# Mutations at the interface of a minibinder with a Paenibacillus HEPN domain protein

The binder covered a mostly helical surface of a RiboL-PSP-HEPN domain-containing protein from Paenibacillus. One stretch of this surface, near the target's N-terminus, mixed aromatic, aliphatic and charged side chains. Another, near the C-terminus, was largely hydrophobic, with a few polar groups. All structures and outcomes here came from computational prediction, and real binding may differ.

Target sequence: MSNDENYSSIEAILNSKGAYSNFHENRRKIIEIINDLDNSQVFNKEYLINMLYANTITILESYHSDTFIQTVLSNDVYIRNFVETFHDYKKETLKMTDIYINYESLSVKVTKSMMDVIYHNIDKVKGMYNDTLAVSFPKDLTKIFLAIKNRHDIVHRNGRRVVDKSKRRTSTGLDDNVPLLIGCYCQRIMFAS

Starting binder, 89 residues: MSKKLSPEDKKILLLAVEAVEEQSQNMDKMTYQDQLKADDNVYAAPEIIHEHPEPRKAINNYAQKMDDPDSAKEDIEKARQAFLKLVNQ

Here is the predicted structure of the unmutated complex.
């Protein structure tokens, strides 16, 4: 890379907000909007709240990816750890004639691979954080898995579920707490990172 | 690294830990106002925590023990006291 390109890349990283700050701002906006909707008589209120819960999972995905990518790219040790442990690279081989080209483009390749990860796949993301960054996720992830499953149902099945109309699990306490649950979870990741 | 925590930094870290305690103990009962207050109490802590590795590790250890259902109450309290000792020195 030229000195100008390296300087511009470093300056962009240094000038960006941290992943936790971005997560905090976005979650705060979601909480404020949900609170305003609770005090309103808007048609399709439940649908709008469901979309805001789906957006909460989206900002979780962005937090996972931004934290991981920014942290890995900040230190060559982390790039090495990622390359050595990322499962998708396990069977990849390099030709000796391409070794310098591959080394010179390593950070671009690693960045693309990290961007292609599905960051709501918590099992994979947990392994990546552990193996690359030595960051341990909370032991009990049951509530996070449930929140992600509920988002999947909202986005892909228009909020419909297979249970009868009398069910209570999908319409009360869990839905009311998703922004808190996600906030607490991301705070734990921030402390461990 | 060996910087002494200012009185303001100590207050910010104590408020952040209080928010973590409330979230761990009362997650299902927190209102949106409770969530906003907890966020405000934690938001200032990252800059302080990143400059002070020992308090950072102590907070993380305490939080993980509170969240682990297999943690003994004695270990949770020990982790809490370890954090308080670092903040109050």
């Amino acid at each position: 890379m030229s000195n100008d390109e390296n300087y511009s890349s470093i300056e962009a990283i240094l000038n960006s907000k941290g992943a936790y700050s971005n997560f905090h701002e976005n979650r705060r906006k979601i909480i404020e909007i949900i609170n305003d909707l609770d005090n309103s008589q808007v048609f399709n209120k439940e649908y709008l709240i469901n979309m805001l819960y789906a957006n909460t999972i989206t900002i979780l995905e962005s937090y996972h990816s931004d934290t991981f990518i920014q942290t890995v790219l900040s230190n060559d040790v982390y790039i090495r750890n990622f390359v050595e442990t990322f499962h998708d690279y396990k069977k990849e081989t390099l030709k000796m004639t391409d070794i310098y080209i591959n080394y010179e483009s390593l950070s671009v390749k690693v960045t693309k691979s990290m961007m292609d990860v599905i960051y709501h796949n918590i099992d994979k993301v947990k392994g990546m954080y552990n193996d690359t960054l030595a960051v341990s996720f909370p032991k009990d992830l049951t509530k996070i898995f449930l929140a992600i499953k509920n988002r999947h149902d909202i986005v892909h099945r228009n909020g419909r579920r297979v249970v009868d109309k009398s069910k209570r699990r999908t319409s009360t306490g869990l839905d009311d707490n998703v922004p808190l649950l996600i906030g607490c979870y991301c705070q734990r990741i921030m402390f461990a990172s | 690294m060996s910087k002494k925590l200012s009185p303001e930094d100590k207050k910010i870290l104590l408020l952040a830990v209080e928010a973590v305690e409330e979230q761990s103990q009362n997650m299902d009962k927190m209102t949106y106002q409770d969530q906003l207050k907890a966020d405000d109490n934690v938001y200032a802590a990252p800059e302080i925590i990143h400059e002070h590795p020992e308090p950072r590790k102590a907070i993380n250890n305490y939080a993980q023990k509170m969240d682990d259902p297999d943690s003994a109450k004695e270990d949770i309290e020990k982790a809490r006291q370890a954090f308080l000792k670092l903040v109050n020195q």

Each step mutated the best design so far and was compared with it. Mutated residues always belonged to the binder, and the partners they touched belonged to the target.

## The Ile31 patch and the Cys184 region

The first step was Leu36→Lys, at a leucine in binder helix 2 that rested against target Arg28 and Ile31. It was predicted to be neutral and was not kept. The lysine lost that packing and placed a positive charge near Arg28, while binder Tyr32 shifted from target Ile34 to Glu32. The contacts did not explain why the like charges were tolerated.

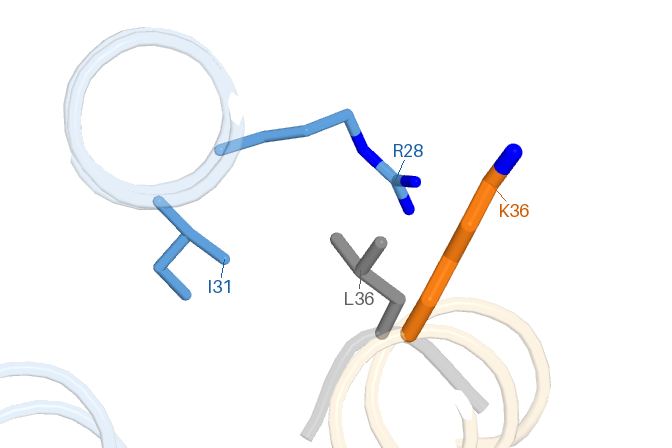
Leu36→Lys beside target Arg28 and Ile31, with the old side chain gray, the new one orange and target residues blue. In every panel, a dashed line is a polar contact in that particular model; the text follows the consensus of the predictions, so the two can differ.

Tyr32→Trp enlarged a helix 2 ring that lay on target Ile31 and Ile34. This design scored below the starting binder and was dropped. The tryptophan could not be placed with confidence, so a poor fit of the larger ring was only a possible explanation.

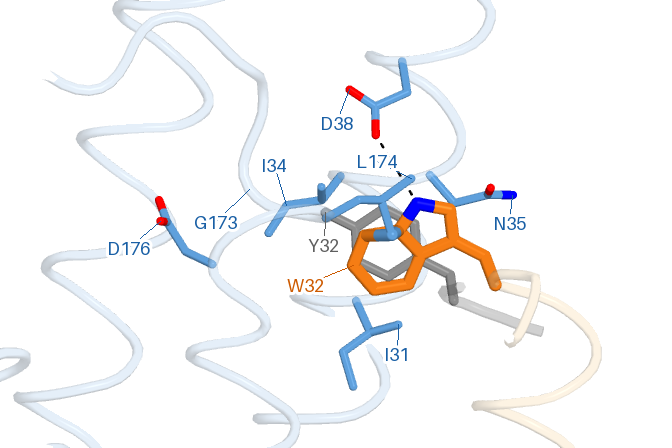
Tyr32→Trp near target Ile31, Ile34, Asn35 and Asp38.

In helix 1, Gln23→Phe replaced a residue that touched target Cys184 and hydrogen-bonded to Gln187. The mutation was predicted to be harmless, without a gain, and glutamine stayed. The phenylalanine leaned on target Leu180 instead, and this nonpolar contact may have offset the lost ones.

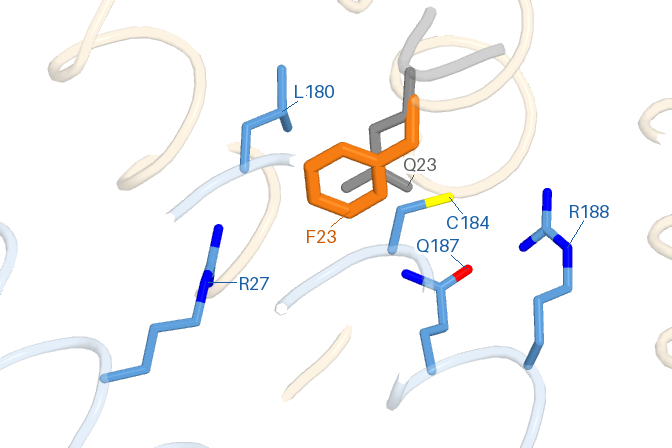
Gln23→Phe among target Leu180, Cys184 and Gln187.

## Around Tyr20 and Phe191

Pro46→Thr + His50→Tyr altered the end of helix 2, where the proline contacted target Tyr20 and Met190 and the histidine had no consistent partner. The pair scored far above the starting binder and became the best design so far. Thr46 retained the proline's partners, which Tyr50 only grazed. Elsewhere, binder Val42 reached target Phe191, binder Tyr43 reached Tyr20, and binder Arg56 bonded to the Met190 backbone. Proline lacks the amide hydrogen needed for helical bonding, so its removal may have let the helix settle, but neither mutation was tested alone.

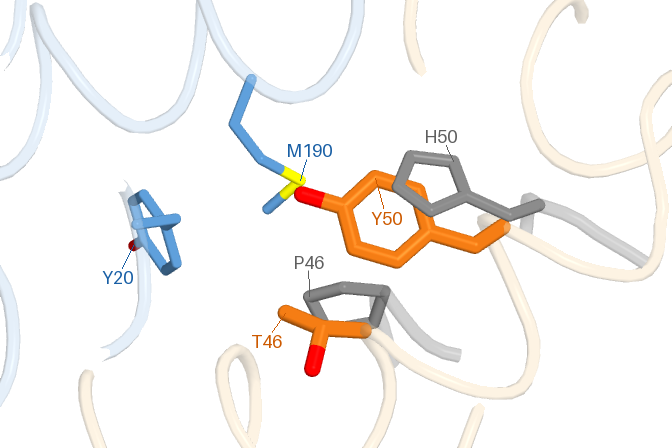
Pro46→Thr + His50→Tyr next to target Tyr20 and Met190.

The next step was Val20→Arg + Gln35→Arg + Tyr43→Ala. Val20, in helix 1, sat on target Phe191, and Gln35, in helix 2, on Leu180. Tyr43, also in helix 2, covered target Tyr20, Ser21 and His24 and hydrogen-bonded to Ser21. The combination was predicted to be strongly deleterious and was discarded. Arg35 kept Leu180 and bonded to target Asn177, but Arg20 left Phe191 and Ala43 held only His24. Binder Val42 also lost Phe191. Reduced coverage of the target's aromatic rings was a plausible cause.

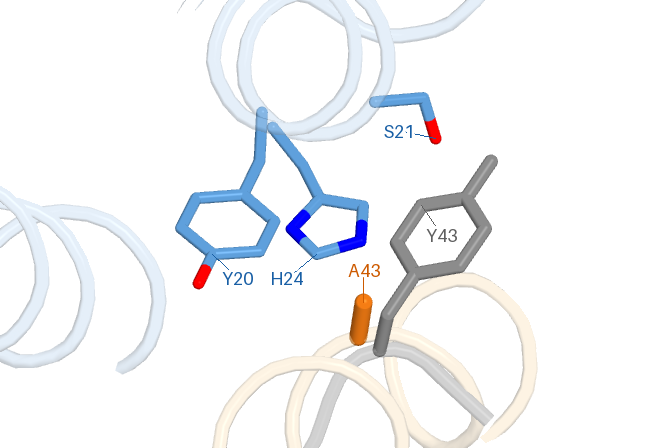
Tyr43→Ala opposite target Tyr20, Ser21 and His24.

Asp28→Leu + Asn60→Phe + Asp70→Ala made three sites hydrophobic. Asp28, in helix 1, brushed target Asn177, Asn60, in helix 3, lay against Phe191 and Ala192, and loop residue Asp70 had no regular contact. The result scored below the best design so far and was set aside. Phe60 kept the same partners, Leu28 remained marginal and Ala70 stayed clear of the target, so the contacts gave no evident reason for the decline.

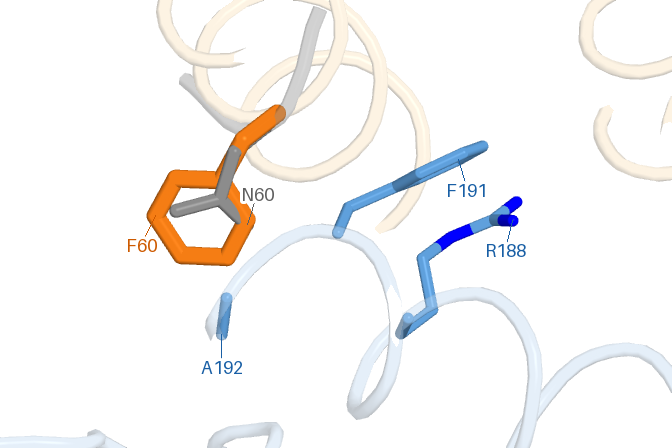
Asn60→Phe near target Arg188, Phe191 and Ala192.

Ile49→Leu reshaped a helix 2 side chain that pressed on target Phe191. The prediction was neutral, and the mutation was not retained at this step. Leucine met the same ring, and binder Gln23 regained its bond to target Gln187. Either branched hydrocarbon apparently suited the site.

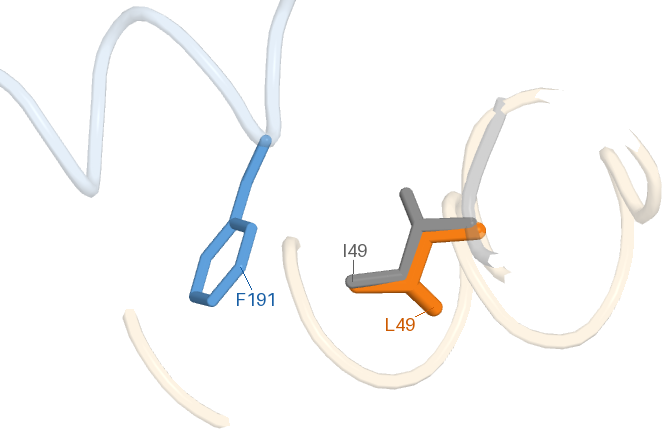
Ile49→Leu against target Phe191.

Arg56→Phe + Asp70→Asn changed a helix 3 arginine that hydrogen-bonded to the backbone of target Met190 and Phe191, along with the noncontacting loop aspartate. This variant scored far below the best design so far and was rejected. Phe56 touched Phe191 but could not donate hydrogen bonds, and Asn70 found no partner. Binder Thr46, Leu-sized Ile49 and Asn60 lost target Tyr20, Phe191 and Ala192, respectively. The arginine may have anchored this end of the interface, although its effect was not isolated.

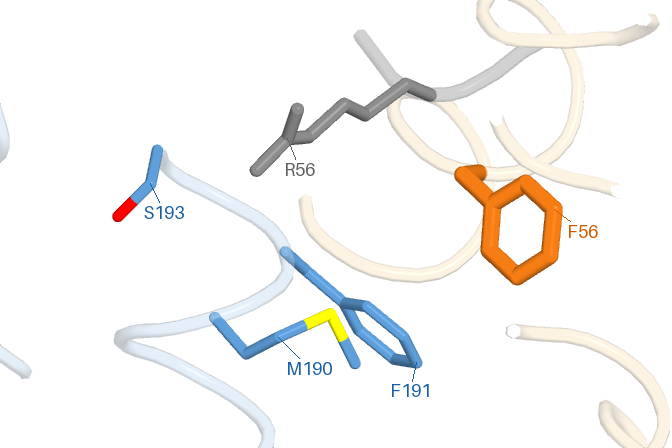
Arg56→Phe beside target Met190, Phe191 and Ser193.

## The face of binder helix 2

Gln23→Met + Asp39→Gly + Thr46→Ala combined a helix 1 residue touching target Cys184 with two in helix 2. Asp39 formed a salt bridge with target Arg27, and Thr46 contacted Tyr20 and Met190. Together the mutations were predicted to be very harmful, and none was kept. The modelled arrangement was too uncertain to read. Glycine cannot form a salt bridge and tends to destabilize helices, which made it one suspect.

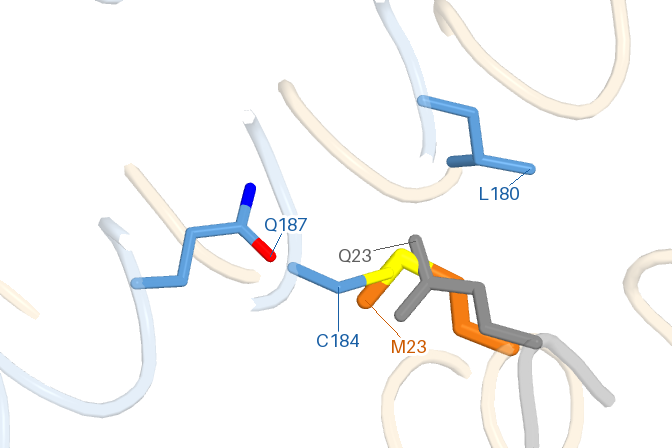
Gln23→Met near target Leu180, Cys184 and Gln187.

Leu36→Lys + Tyr43→Leu revisited the leucine on target Arg28 and Ile31 and the tyrosine spanning Tyr20, Ser21 and His24. The pair was predicted to be deleterious and was abandoned. Lys36 lay against the like-charged Arg28, and binder Tyr32 lost target Ile34 and Asn35. Leu43 kept Tyr20 and His24 but lost Ser21 and its hydrogen bond. Because Leu36→Lys had been neutral in the starting binder, suspicion fell more on position 43.

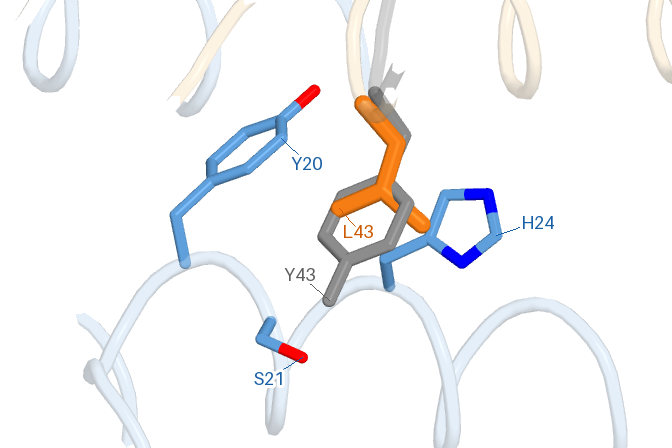
Tyr43→Leu facing target Tyr20, Ser21 and His24.

Tyr43→His put a smaller ring at that same site, where tyrosine bonded to target Ser21. It scored level with the best design so far, which remained unchanged. Histidine preserved the contacts with Tyr20, Ser21 and His24, including the hydrogen bond. Set beside the alanine and leucine variants, this suggested a preference for a ring carrying a polar group.

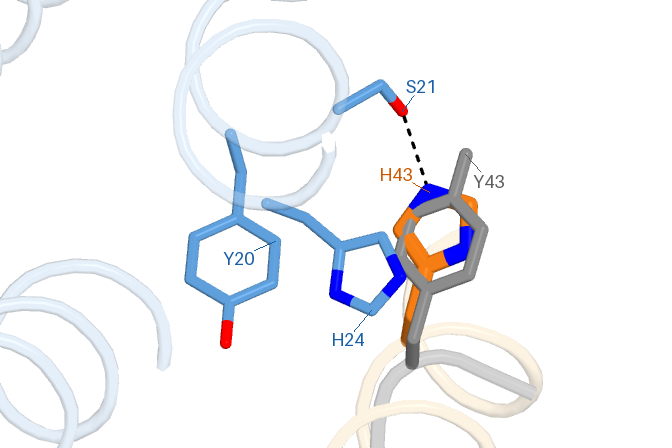
Tyr43→His with target Tyr20, Ser21 and His24.

The following step was Ser24→Phe + Leu36→Phe + Ile49→Gln. Ser24, in helix 1, skimmed target Arg188, while Leu36 rested on Arg28 and Ile31, and Ile49 on Phe191. The design fell far below the best design so far and was dropped. No reliable binding geometry emerged. Crowding by the added rings or a polar amide beside Phe191 could each have contributed.

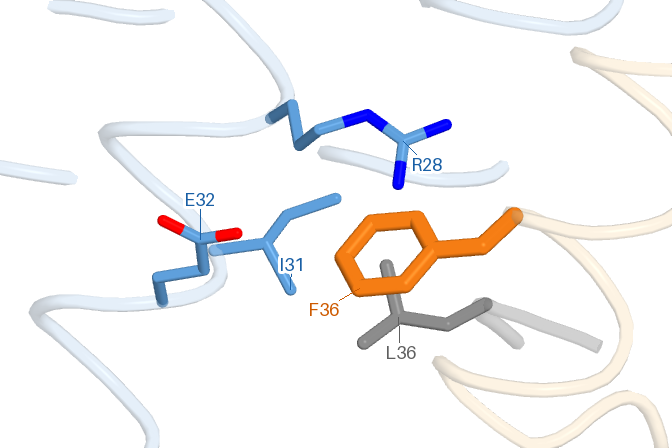
Leu36→Phe near target Arg28, Ile31 and Glu32.

## The two ends of the interface

Tyr32→His + Asp67→Arg changed widely separated sites. The tyrosine by now contacted target Ile31, Ile34 and Asn35 and hydrogen-bonded to Asp38, while Asp67, in helix 3, formed a salt bridge with Arg188. The prediction was strongly deleterious, and both original residues stayed. The new side chains could not be located reliably. Charge reversal opposite Arg188 and a more polar ring beside Ile31 were both possible causes.

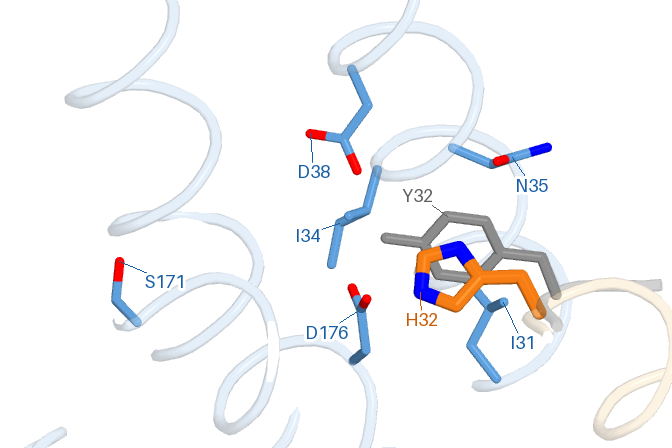
Tyr32→His near target Ile31, Ile34, Asn35 and Asp38.

Tyr32→Phe removed only the hydroxyl from the ring that touched target Ile31, Ile34 and Asn35 and bonded to Asp38. This mutation was predicted to be beneficial and was carried forward. Phe32 lay against target Ile31 and Leu180, without the hydrogen bond. Binder Asp39 gained a salt bridge with target Arg28, although binder Leu36 lost Arg28 and binder Thr46 lost Met190. Given the tryptophan and histidine results, a nonpolar ring of moderate size seemed to fit this patch best.

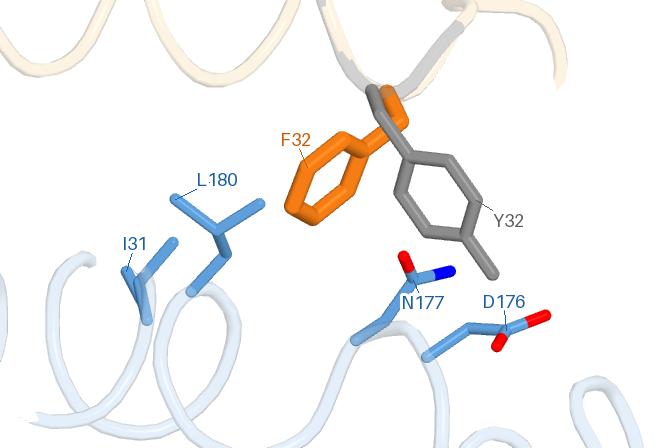
Tyr32→Phe with target Ile31 and Leu180, showing the old binder laid onto the new pose.

Ala16→Met + Val17→Met + Ile49→Leu lengthened two helix 1 residues that had no steady contact and again altered the isoleucine on target Phe191. The design scored above the best design so far and replaced it. Met16 reached Phe191, Leu49 stayed on that ring, and binder Thr46 recovered target Met190. Met17 made no lasting contact. Since Ile49→Leu had earlier been neutral, fuller enclosure of Phe191 by Met16 was a reasonable explanation, though not one tested separately.

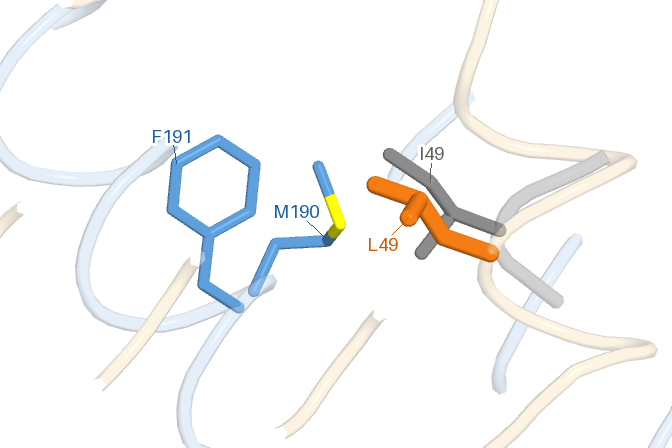
Ile49→Leu beside target Met190 and Phe191.

Ser24→Tyr + Arg56→Phe + Asn60→Tyr introduced three aromatic rings. The serine grazed target Arg188, the arginine touched Phe191 and bonded to the Met190 backbone, and the asparagine met Phe191 and Ala192. The set was predicted to be very harmful and was not adopted. Tyr24 bonded to Arg188 and Tyr60 kept the asparagine's partners, but Phe56 touched Met190 and Phe191 without the backbone bond. Binder Met16 and Val42 lost Phe191, and binder Thr46 lost Met190. As in the earlier Phe56 variant, added bulk and lost hydrogen bonding may have disturbed the surrounding packing.

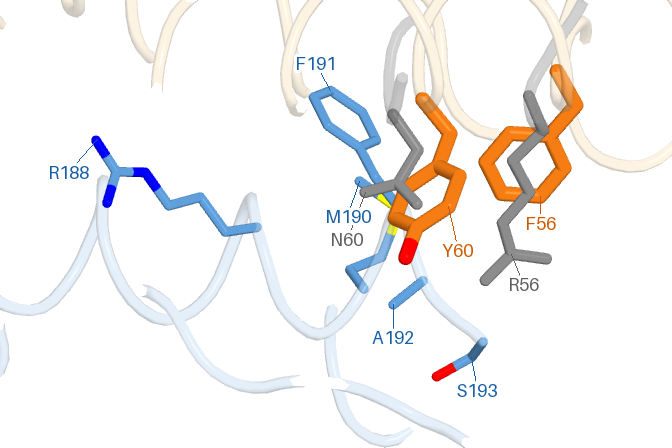
Arg56→Phe + Asn60→Tyr around target Arg188, Met190, Phe191 and Ala192.

## Side-chain preferences across the interface

The best design overall carried Ala16→Met + Val17→Met + Tyr32→Phe + Pro46→Thr + Ile49→Leu + His50→Tyr. It scored far above the starting binder, and its interface was predicted with confidence.

Final binder: MSKKLSPEDKKILLLMMEAVEEQSQNMDKMTFQDQLKADDNVYAATEILYEHPEPRKAINNYAQKMDDPDSAKEDIEKARQAFLKLVNQ

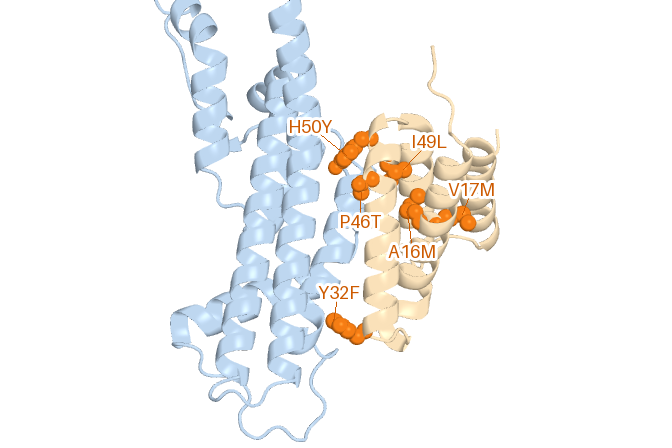
The final complex, with the target pale blue, the binder pale orange and side chains that differ from the start as orange spheres.

The predictions favored enclosing target Phe191 with mainly aliphatic side chains, supplied by binder Met16, Val20, Val42, Leu49, Ile59 and Ala63. At the other end, they favored phenylalanine at binder position 32, against target Ile31 and Leu180. Between these patches, binder position 43 was best served by tyrosine or histidine, able to cover target Tyr20 and His24 and bond to Ser21. Binder Thr46, introduced together with Tyr50, contacted target Tyr20 and Met190.

The favored designs also kept their polar contacts. Binder Arg56 bonded to the backbone of target Met190, binder Asp39 and Asp40 faced target Arg27 and Arg28, and binder Asp67 and Asp68 paired with target Arg188 and Lys139, respectively. Binder positions 23 and 36 each tolerated a change in chemistry.

The predictions argued against tryptophan at binder position 32. Less directly, because these mutations came in combinations, they disfavored aromatic residues at 24, 56 and 60, charged or polar replacements at 20 and 49, removal of the ring at 43, and loss of the acidic side chains at 39 and 67.